# Fitting a minibinder to a Devosia DUF1905 protein

How can a helical binder cover exposed aromatic rings and prolines while also accommodating the charged side chains and backbone groups around them? That is the problem posed by this site on a DUF1905 domain-containing protein from Devosia. All structures and binding effects here are computed, not measured.

Target sequence: MSVNRLQFRAAVIYWRGPAPFLFAAIPAALAADIRALGSAVSYGWGCIPVSAQIGEARFTTSLLPKDGSYLLPLKVAARKAIGPVDVGDTLDVSLDIGTSR

Starting binder, 84 residues: ESREELMRKIENVFNRMVRLAYKYVKITGSEEKAESLFDFLGLLRQFVKGMPKMSKKDLREFLDFLRDFLDDLEYEVEEAEAAQ

Backbone model:
């Protein structure tokens, strides 16, 4: 398993309106690094497998490309471990790129 | 598991997500939430249409990705039903 860890703060957003899904918006400054690290492991459909940690919550998912950067899905199971999150919150995120199930 | 079986499972999960989305919109009665939800499903549908270009490994990971959103939508429907 190849592990390159990134640590950053990310704002919680909706994808494009009050849909029932939340995301952590990856800072634009990191997009090139993530794209480079993900190039060897990205799926044919453009998303990048990651392992994420926020507080004590550890979960796997895939980064969704959007607007020149990426969104980290904040699935409900992860949010139960993180605690209450809402749009506008900022989270401390650690990502390992290329890890998946 | 063959590619064909994985692709069938992906289509089934996506179709279930669409059915749950209609249920969610009916319960909440919000046109704004409906527009947002179906817009996101439209994005996912584009990925589903791209399945022929995916490897078997990619199909497995995509199936798992969709299941996470299906689980989230199931949770939201249950919450909305409880709030009626």
């Amino acid at each position: 398993m190849s592990v390159n860890r990134l640590q950053f703060r990310a704002a919680v957003i909706y994808w494009r309106g009050p849909a029932p899904f939340l995301f952590a918006a990856i800072p634009a400054a990191l997009a090139a690094d993530i794209r480079a690290l993900g190039s060897a492991v990205s799926y044919g459909w453009g998303c990048i497998p990651v392992s994420a940690q926020i507080g004590e919550a550890r979960f796997t998912t895939s980064l969704l490309p959007k607007d020149g950067s990426y969104l980290l899905p904040l699935k409900v199971a992860a949010r139960k471990a993180i605690g209450p999150v809402d749009v506008g919150d900022t989270l401390d995120v650690s990502l390992d790129i290329g890890t998946s199930r | 598991e063959s590619r064909e079986e994985l692709m069938r499972k992906i289509e089934n999960v996506f179709n279930r997500m669409v059915r749950l989305a209609y249920k969610y919109v009916k319960i909440t009665g919000s046109e704004e939430k409906a527009e947002s939800l179906f817009d996101f499903l439209g994005l996912l549908r584009q990925f589903v249409k791209g399945m022929p270009k995916m490897s078997k490994k990619d199909l497995r990971e995509f199936l798992d990705f969709l299941r996470d959103f299906l689980d989230d939508l199931e949770y939201e429907v249950e919450e909305a039903e409880a709030a009626q």

Each mutant is compared with the working design, the best so far. Replaced residues belong to the binder, and the residues they touch belong to the target.

## The aromatic patch and the proline loop

What do Phe40→Trp and Asp64→Ser do? Phe40 rests against Trp15, Phe21 and Phe23, while Asp64 grazes Arg101. Computed binding goes down sharply, and no reliable complex emerges. Tryptophan may be too bulky for this patch, though the serine could contribute.

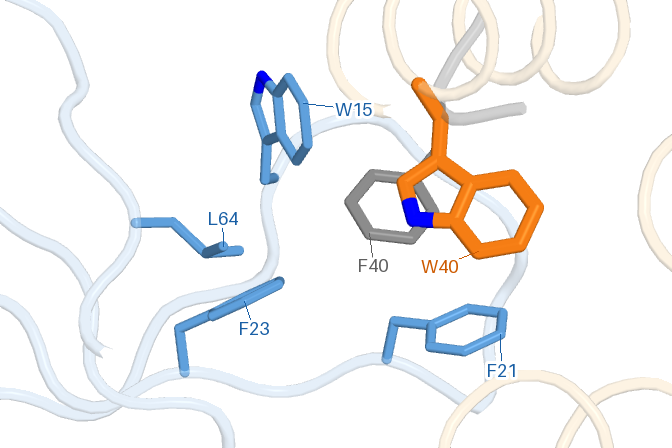
Phe40→Trp beside target Trp15, Phe21 and Phe23, with the old side chain gray, the new one orange and target residues blue. In every panel, a dashed line is a polar contact in that particular model; some don't hold up in repeat predictions, and the text doesn't count them.

How do Lys33→Val and Ser36→Ile fare? Lys33 touches Pro18, and Ser36 lies along Gly17, Pro18 and Ala19. The predicted loss is large, leaving the binder's placement uncertain. Branched side chains may crowd the loop or destabilize the binder's helix.

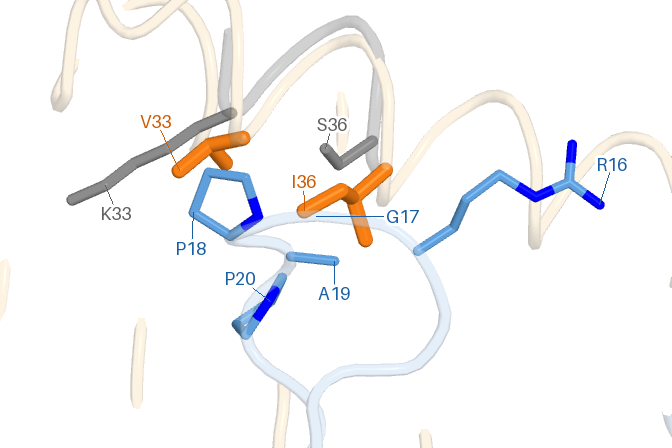
Ser36→Ile and Lys33→Val, overlaid on the earlier pose, beside target Gly17, Pro18 and Ala19.

## The Trp45 side and the charged rim

What follows from Phe47→Val with Phe65→His? Both phenylalanines touch Trp45; Phe47 also meets Cys47 and Leu64, and Phe65 meets Ser62. The modelled interface deteriorates greatly. Val47 reaches only Trp45, while His65 leaves it and hydrogen-bonds to Ser62, probably poor compensation for the lost nonpolar cover.

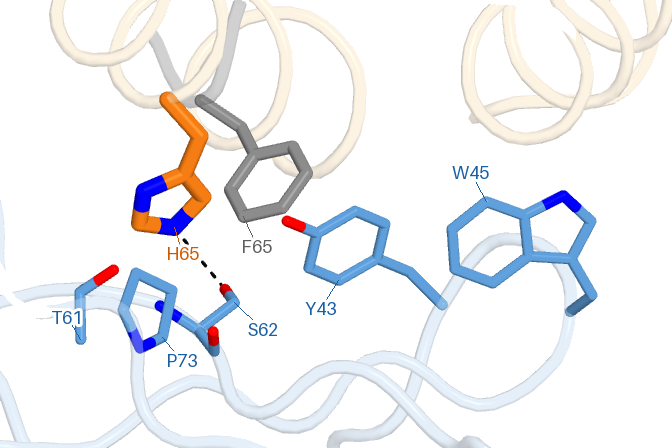
Phe65→His near target Trp45 and Ser62.

What about Leu43→Lys and Asp72→Glu? Leu43 contacts Trp15 and Leu64. Asp72 lies against Phe21, Lys75 and Val76, hydrogen-bonding to the Val76 backbone. Predicted binding is greatly reduced, with no dependable pose. Lysine may bring charge into a greasy spot, and glutamate may overshoot the backbone bond.

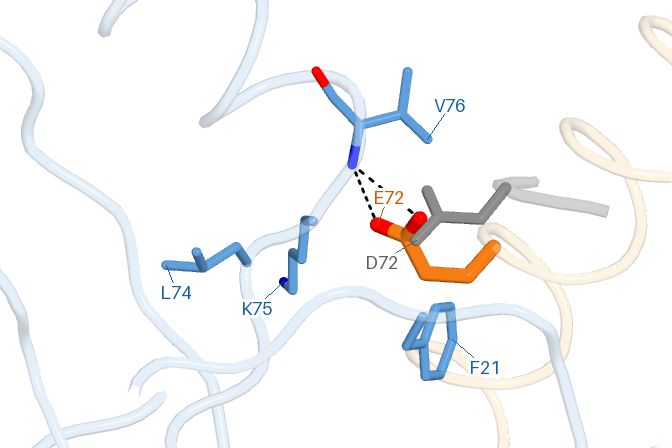
Asp72→Glu near target Phe21, Lys75 and Val76.

And Phe47→Val paired with Glu76→Gln? Phe47 spans Trp45, Cys47 and Leu64; Glu76 touches Pro20 and forms a salt bridge with Arg79. The modelled interaction gets much weaker. Gln76 keeps Pro20 but loses the bridge. Val47 again reaches only Trp45, making its small size a recurring suspect.

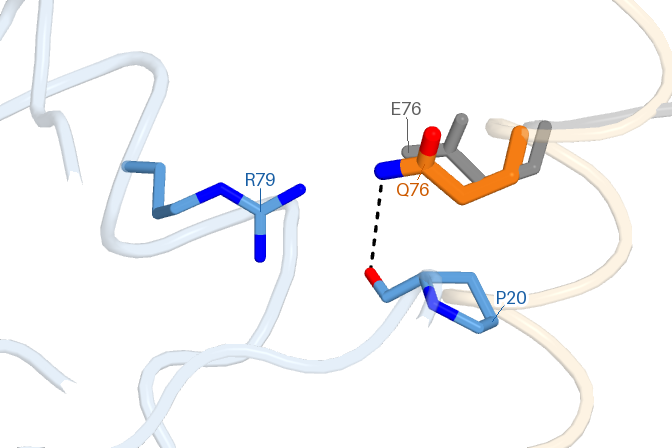
Glu76→Gln beside target Pro20 and Arg79.

What happens with Phe40→Glu and Phe65→Asp? The first ring sits on Trp15, Phe21 and Phe23, the second on Trp45 and Ser62. Computed binding goes down steeply, and the pose is unresolved. Stripping water from carboxylates against aromatic surfaces is probably costly.

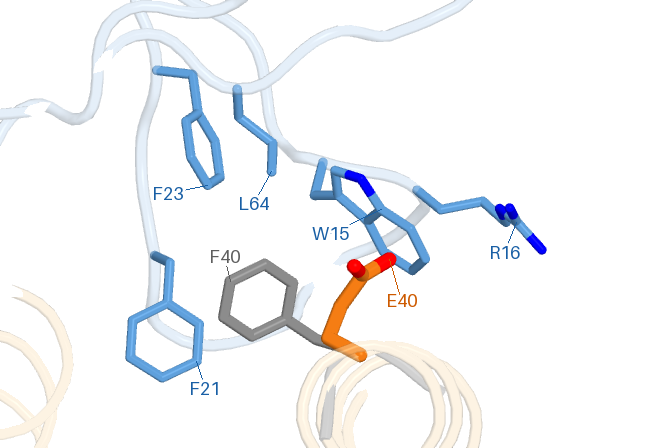
Phe40→Glu, overlaid on the earlier pose, near target Trp15, Phe21 and Phe23.

How does the site respond to Glu32→Ala and Glu76→Lys? Glu32 touches Pro18, while Glu76 meets Pro20 and pairs with Arg79. There is a large predicted loss. Both proline contacts survive, but the salt bridge goes and binder Ser36 slips off Gly17 and Pro18. Repulsion between Lys76 and the target's Arg79 may contribute.

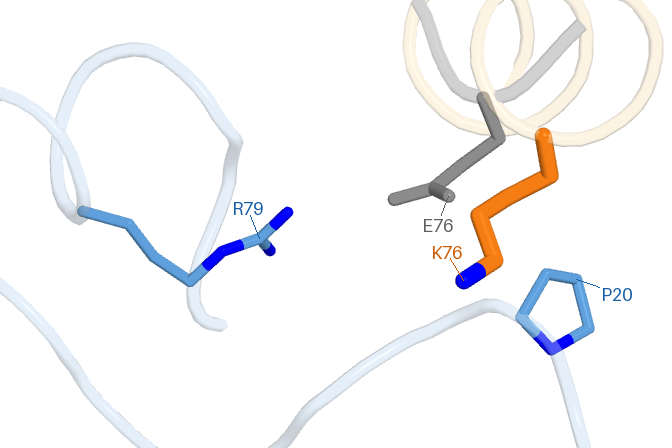
Glu76→Lys beside target Pro20 and Arg79.

What comes of Lys57→Leu with Asp68→Gln? Lys57 brushes the target's Tyr43, and Asp68 makes a salt bridge with Lys75. The modelled interface deteriorates. Leu57 reaches Arg101, while Gln68 hydrogen-bonds to Thr61 and still touches Lys75. These contacts may not repay the lost charge pairing.

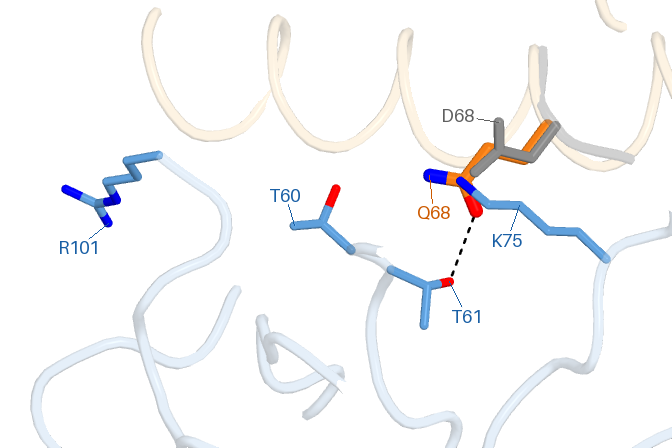
Asp68→Gln near target Thr61 and Lys75.

What is the effect of Phe62→Leu and Phe65→Ile? Both rings lean on Trp45, and Phe65 also touches Ser62. Predicted binding is essentially unchanged. The aliphatic side chains keep those partners, suggesting that nonpolar bulk matters more here than aromaticity. The starting binder remains the working design.

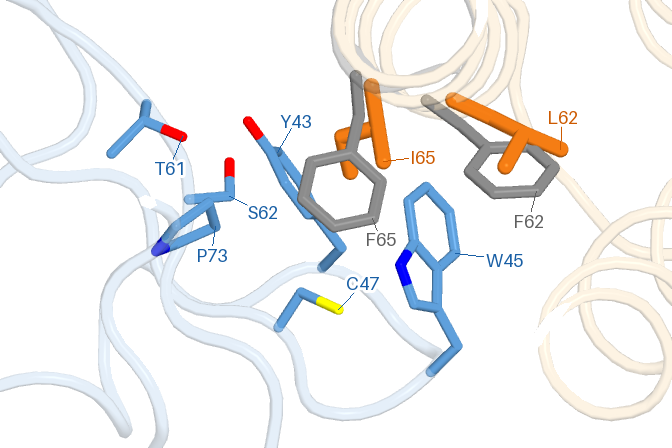
Phe65→Ile and Phe62→Leu near target Trp45 and Ser62.

## The centre and its borders

Where do Phe65→Gln and Asp72→Tyr lead? Phe65 covers Trp45 and Ser62, while Asp72 sits by Phe21 and Lys75 and bonds to the Val76 backbone. The modelled interaction gets far weaker, without a credible pose. Glutamine may be too polar and tyrosine too large for their respective places.

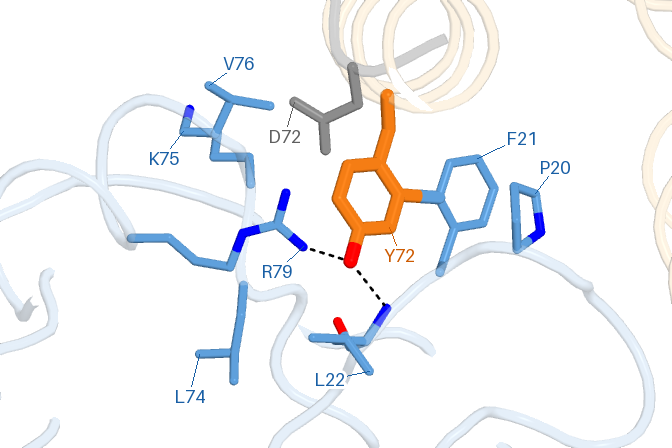
Asp72→Tyr near target Phe21, Lys75 and Val76.

How about Phe40→Trp with Asp68→Tyr? Phe40 occupies the Trp15, Phe21 and Phe23 patch, and Asp68 pairs with Lys75. Computed binding goes down a long way, and the model cannot place the binder reliably. Central crowding and removal of the charge pair are both plausible causes.

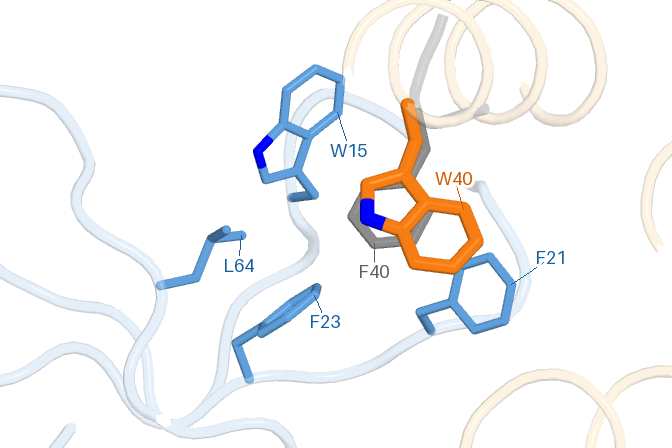
Phe40→Trp, overlaid on the earlier pose, near target Trp15, Phe21 and Phe23.

What if Phe40→Glu accompanies Glu61→Ile? Phe40 contacts the same aromatic patch, whereas Glu61 only skims Trp45 and Ser100. Predicted binding is severely reduced, with no trustworthy arrangement. Charge among the rings seems the likelier cause, since position 61 makes little contact.

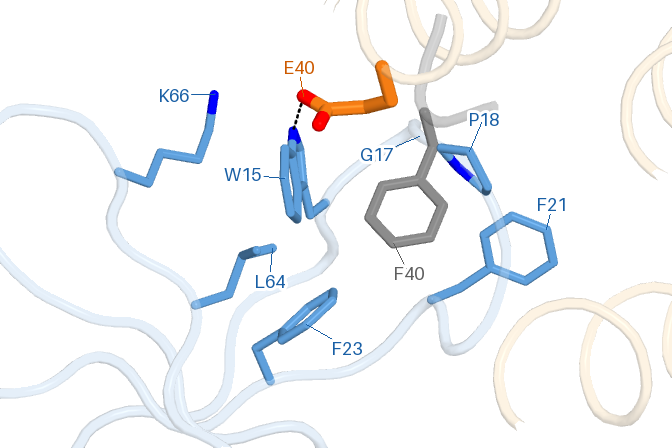
Phe40→Glu near target Trp15, Phe21 and Phe23.

And if Phe40→Glu comes with Asp58→Pro? Phe40 sits in the aromatic patch; Asp58 touches the target's Tyr43 and Trp45 and hydrogen-bonds to the Gly44 backbone. Another large predicted loss follows, with the pose again uncertain. Besides the cost of glutamate, proline may distort the binder's third helix.

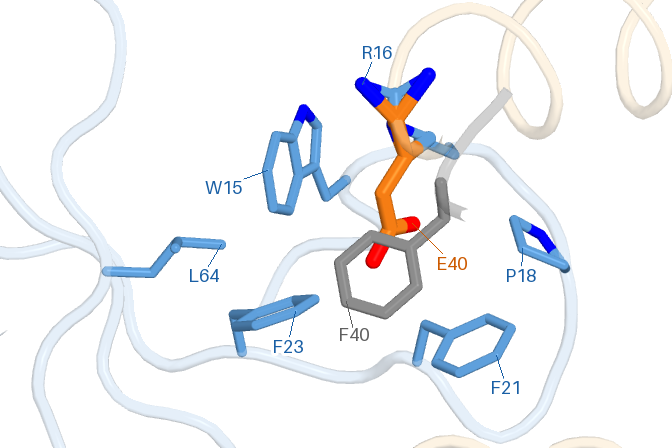
Phe40→Glu among target Trp15, Phe21, Phe23 and Leu64.

## Loop backbones and neighbouring rings

What do Leu43→Tyr and Asp58→Arg bring? Leu43 touches Trp15 and Leu64, while Asp58 meets the target's Tyr43, Trp45 and Gly44 backbone. Computed binding goes up, and this mutant becomes the working design. The binder's Tyr43 keeps leucine's partners and adds a hydrogen bond to the Pro65 backbone. Arg58 lies against the target's Val41 and Tyr43, bonding to the Val41 backbone. Both probably help by combining packing with the reach to find a backbone partner, but their shares cannot be separated.

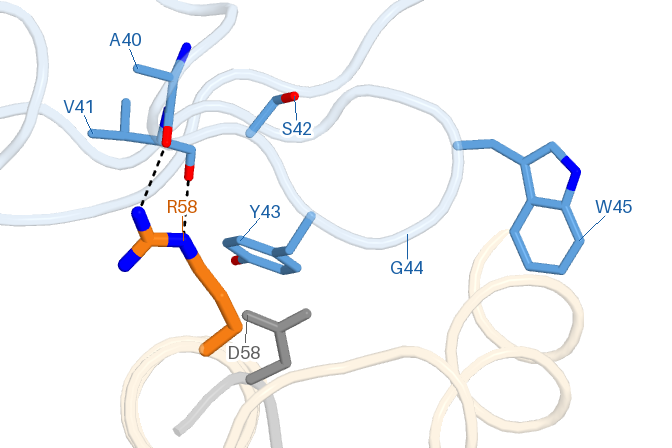
Asp58→Arg along target Val41, Tyr43, Gly44 and Trp45.

How does this working design take Lys33→Pro and Phe69→Tyr? Lys33 touches Pro18, and Phe69 nestles against Phe21, Phe23 and Pro73. The modelled interface deteriorates markedly. Pro33 retains Pro18, but Tyr69 loses Phe23. The hydroxyl may fit poorly in this nonpolar recess, and proline may disturb the binder's second helix.

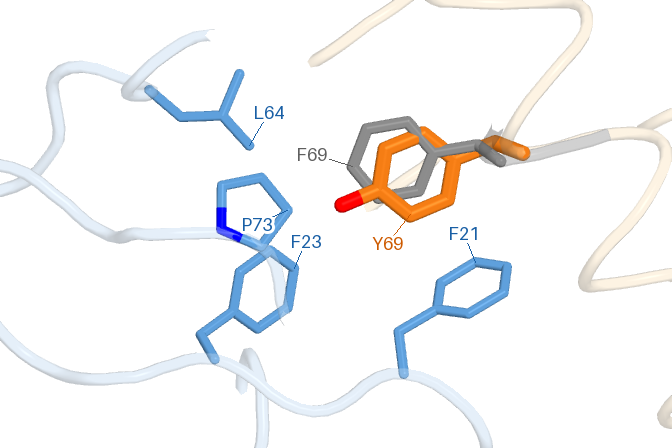
Phe69→Tyr beside target Phe21, Phe23 and Pro73.

What results from Glu61→Ile with Glu76→His? Glu61 now grazes the target's Tyr43 and Pro49, and Glu76 touches Pro20, no longer bridging to Arg79. There is a predicted gain, and both replacements join the working design. Ile61 settles onto Tyr43 and Pro49, while His76 stays against Pro20 and hydrogen-bonds to its backbone. Either the added nonpolar contact or the new bond could be responsible.

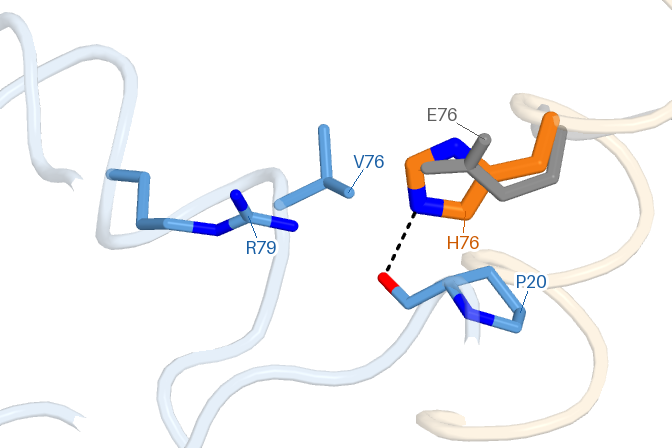
Glu76→His near target Pro20, Val76 and Arg79.

What do Ile61→Asp and Phe69→Met do? Ile61 covers the target's Tyr43 and Pro49; Phe69 contacts Phe21, Phe23 and Pro73. The modelled interaction gets weaker. Asp61 keeps its partners but brings charge to a largely nonpolar surface, and Met69 retains only Phe21. Both probably fit less well, and neither is kept.

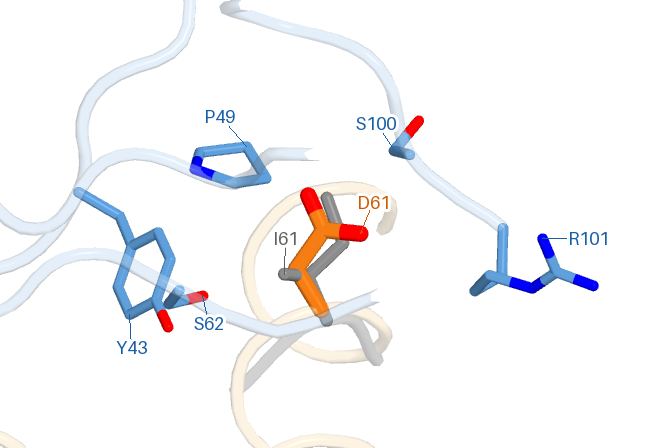
Ile61→Asp beside target Tyr43 and Pro49.

## What this target asks of a binder

The best design carries Leu43→Tyr, Asp58→Arg, Glu61→Ile and Glu76→His. Its predicted binding is greatly improved over the start, and its interface is modelled with confidence.

Final sequence: ESREELMRKIENVFNRMVRLAYKYVKITGSEEKAESLFDFLGYLRQFVKGMPKMSKKRLRIFLDFLRDFLDDLEYHVEEAEAAQ

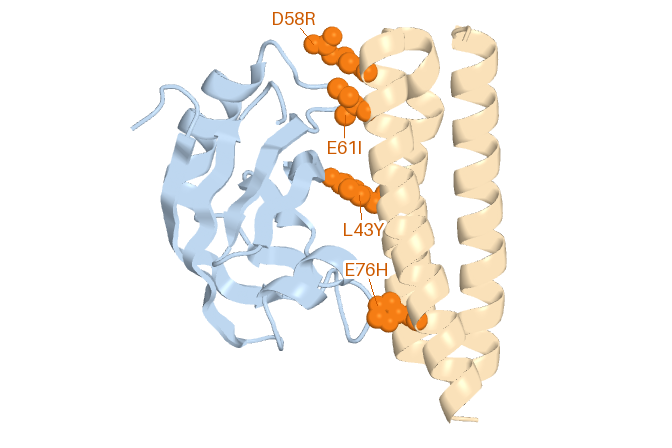
The final complex, with the target pale blue, the binder pale orange and side chains that differ from the start as orange spheres.

Because replacements come in pairs, preferences at single positions are inferences. The predictions favor a nonpolar centre: binder Phe40 and Phe69 against the target's Phe21 and Phe23, and Phe47 reaching Trp45. Binder positions 62 and 65 appear to accept aromatic or aliphatic bulk, and position 61 suits isoleucine.

Around that centre, they favor binder side chains that both pack and bond to target backbone: Tyr43 to Pro65, Arg58 to the loop from Ala40 to Ser42, Asp72 to Val76, and His76 to Pro20. They also favor keeping binder Ser36 small and Asp68 paired with the target's Lys75.

The predictions argue against charge at binder positions 40 and 43, polar side chains at 65, tryptophan at 40, valine at 47, longer side chains at 72, and proline within the contacting helices.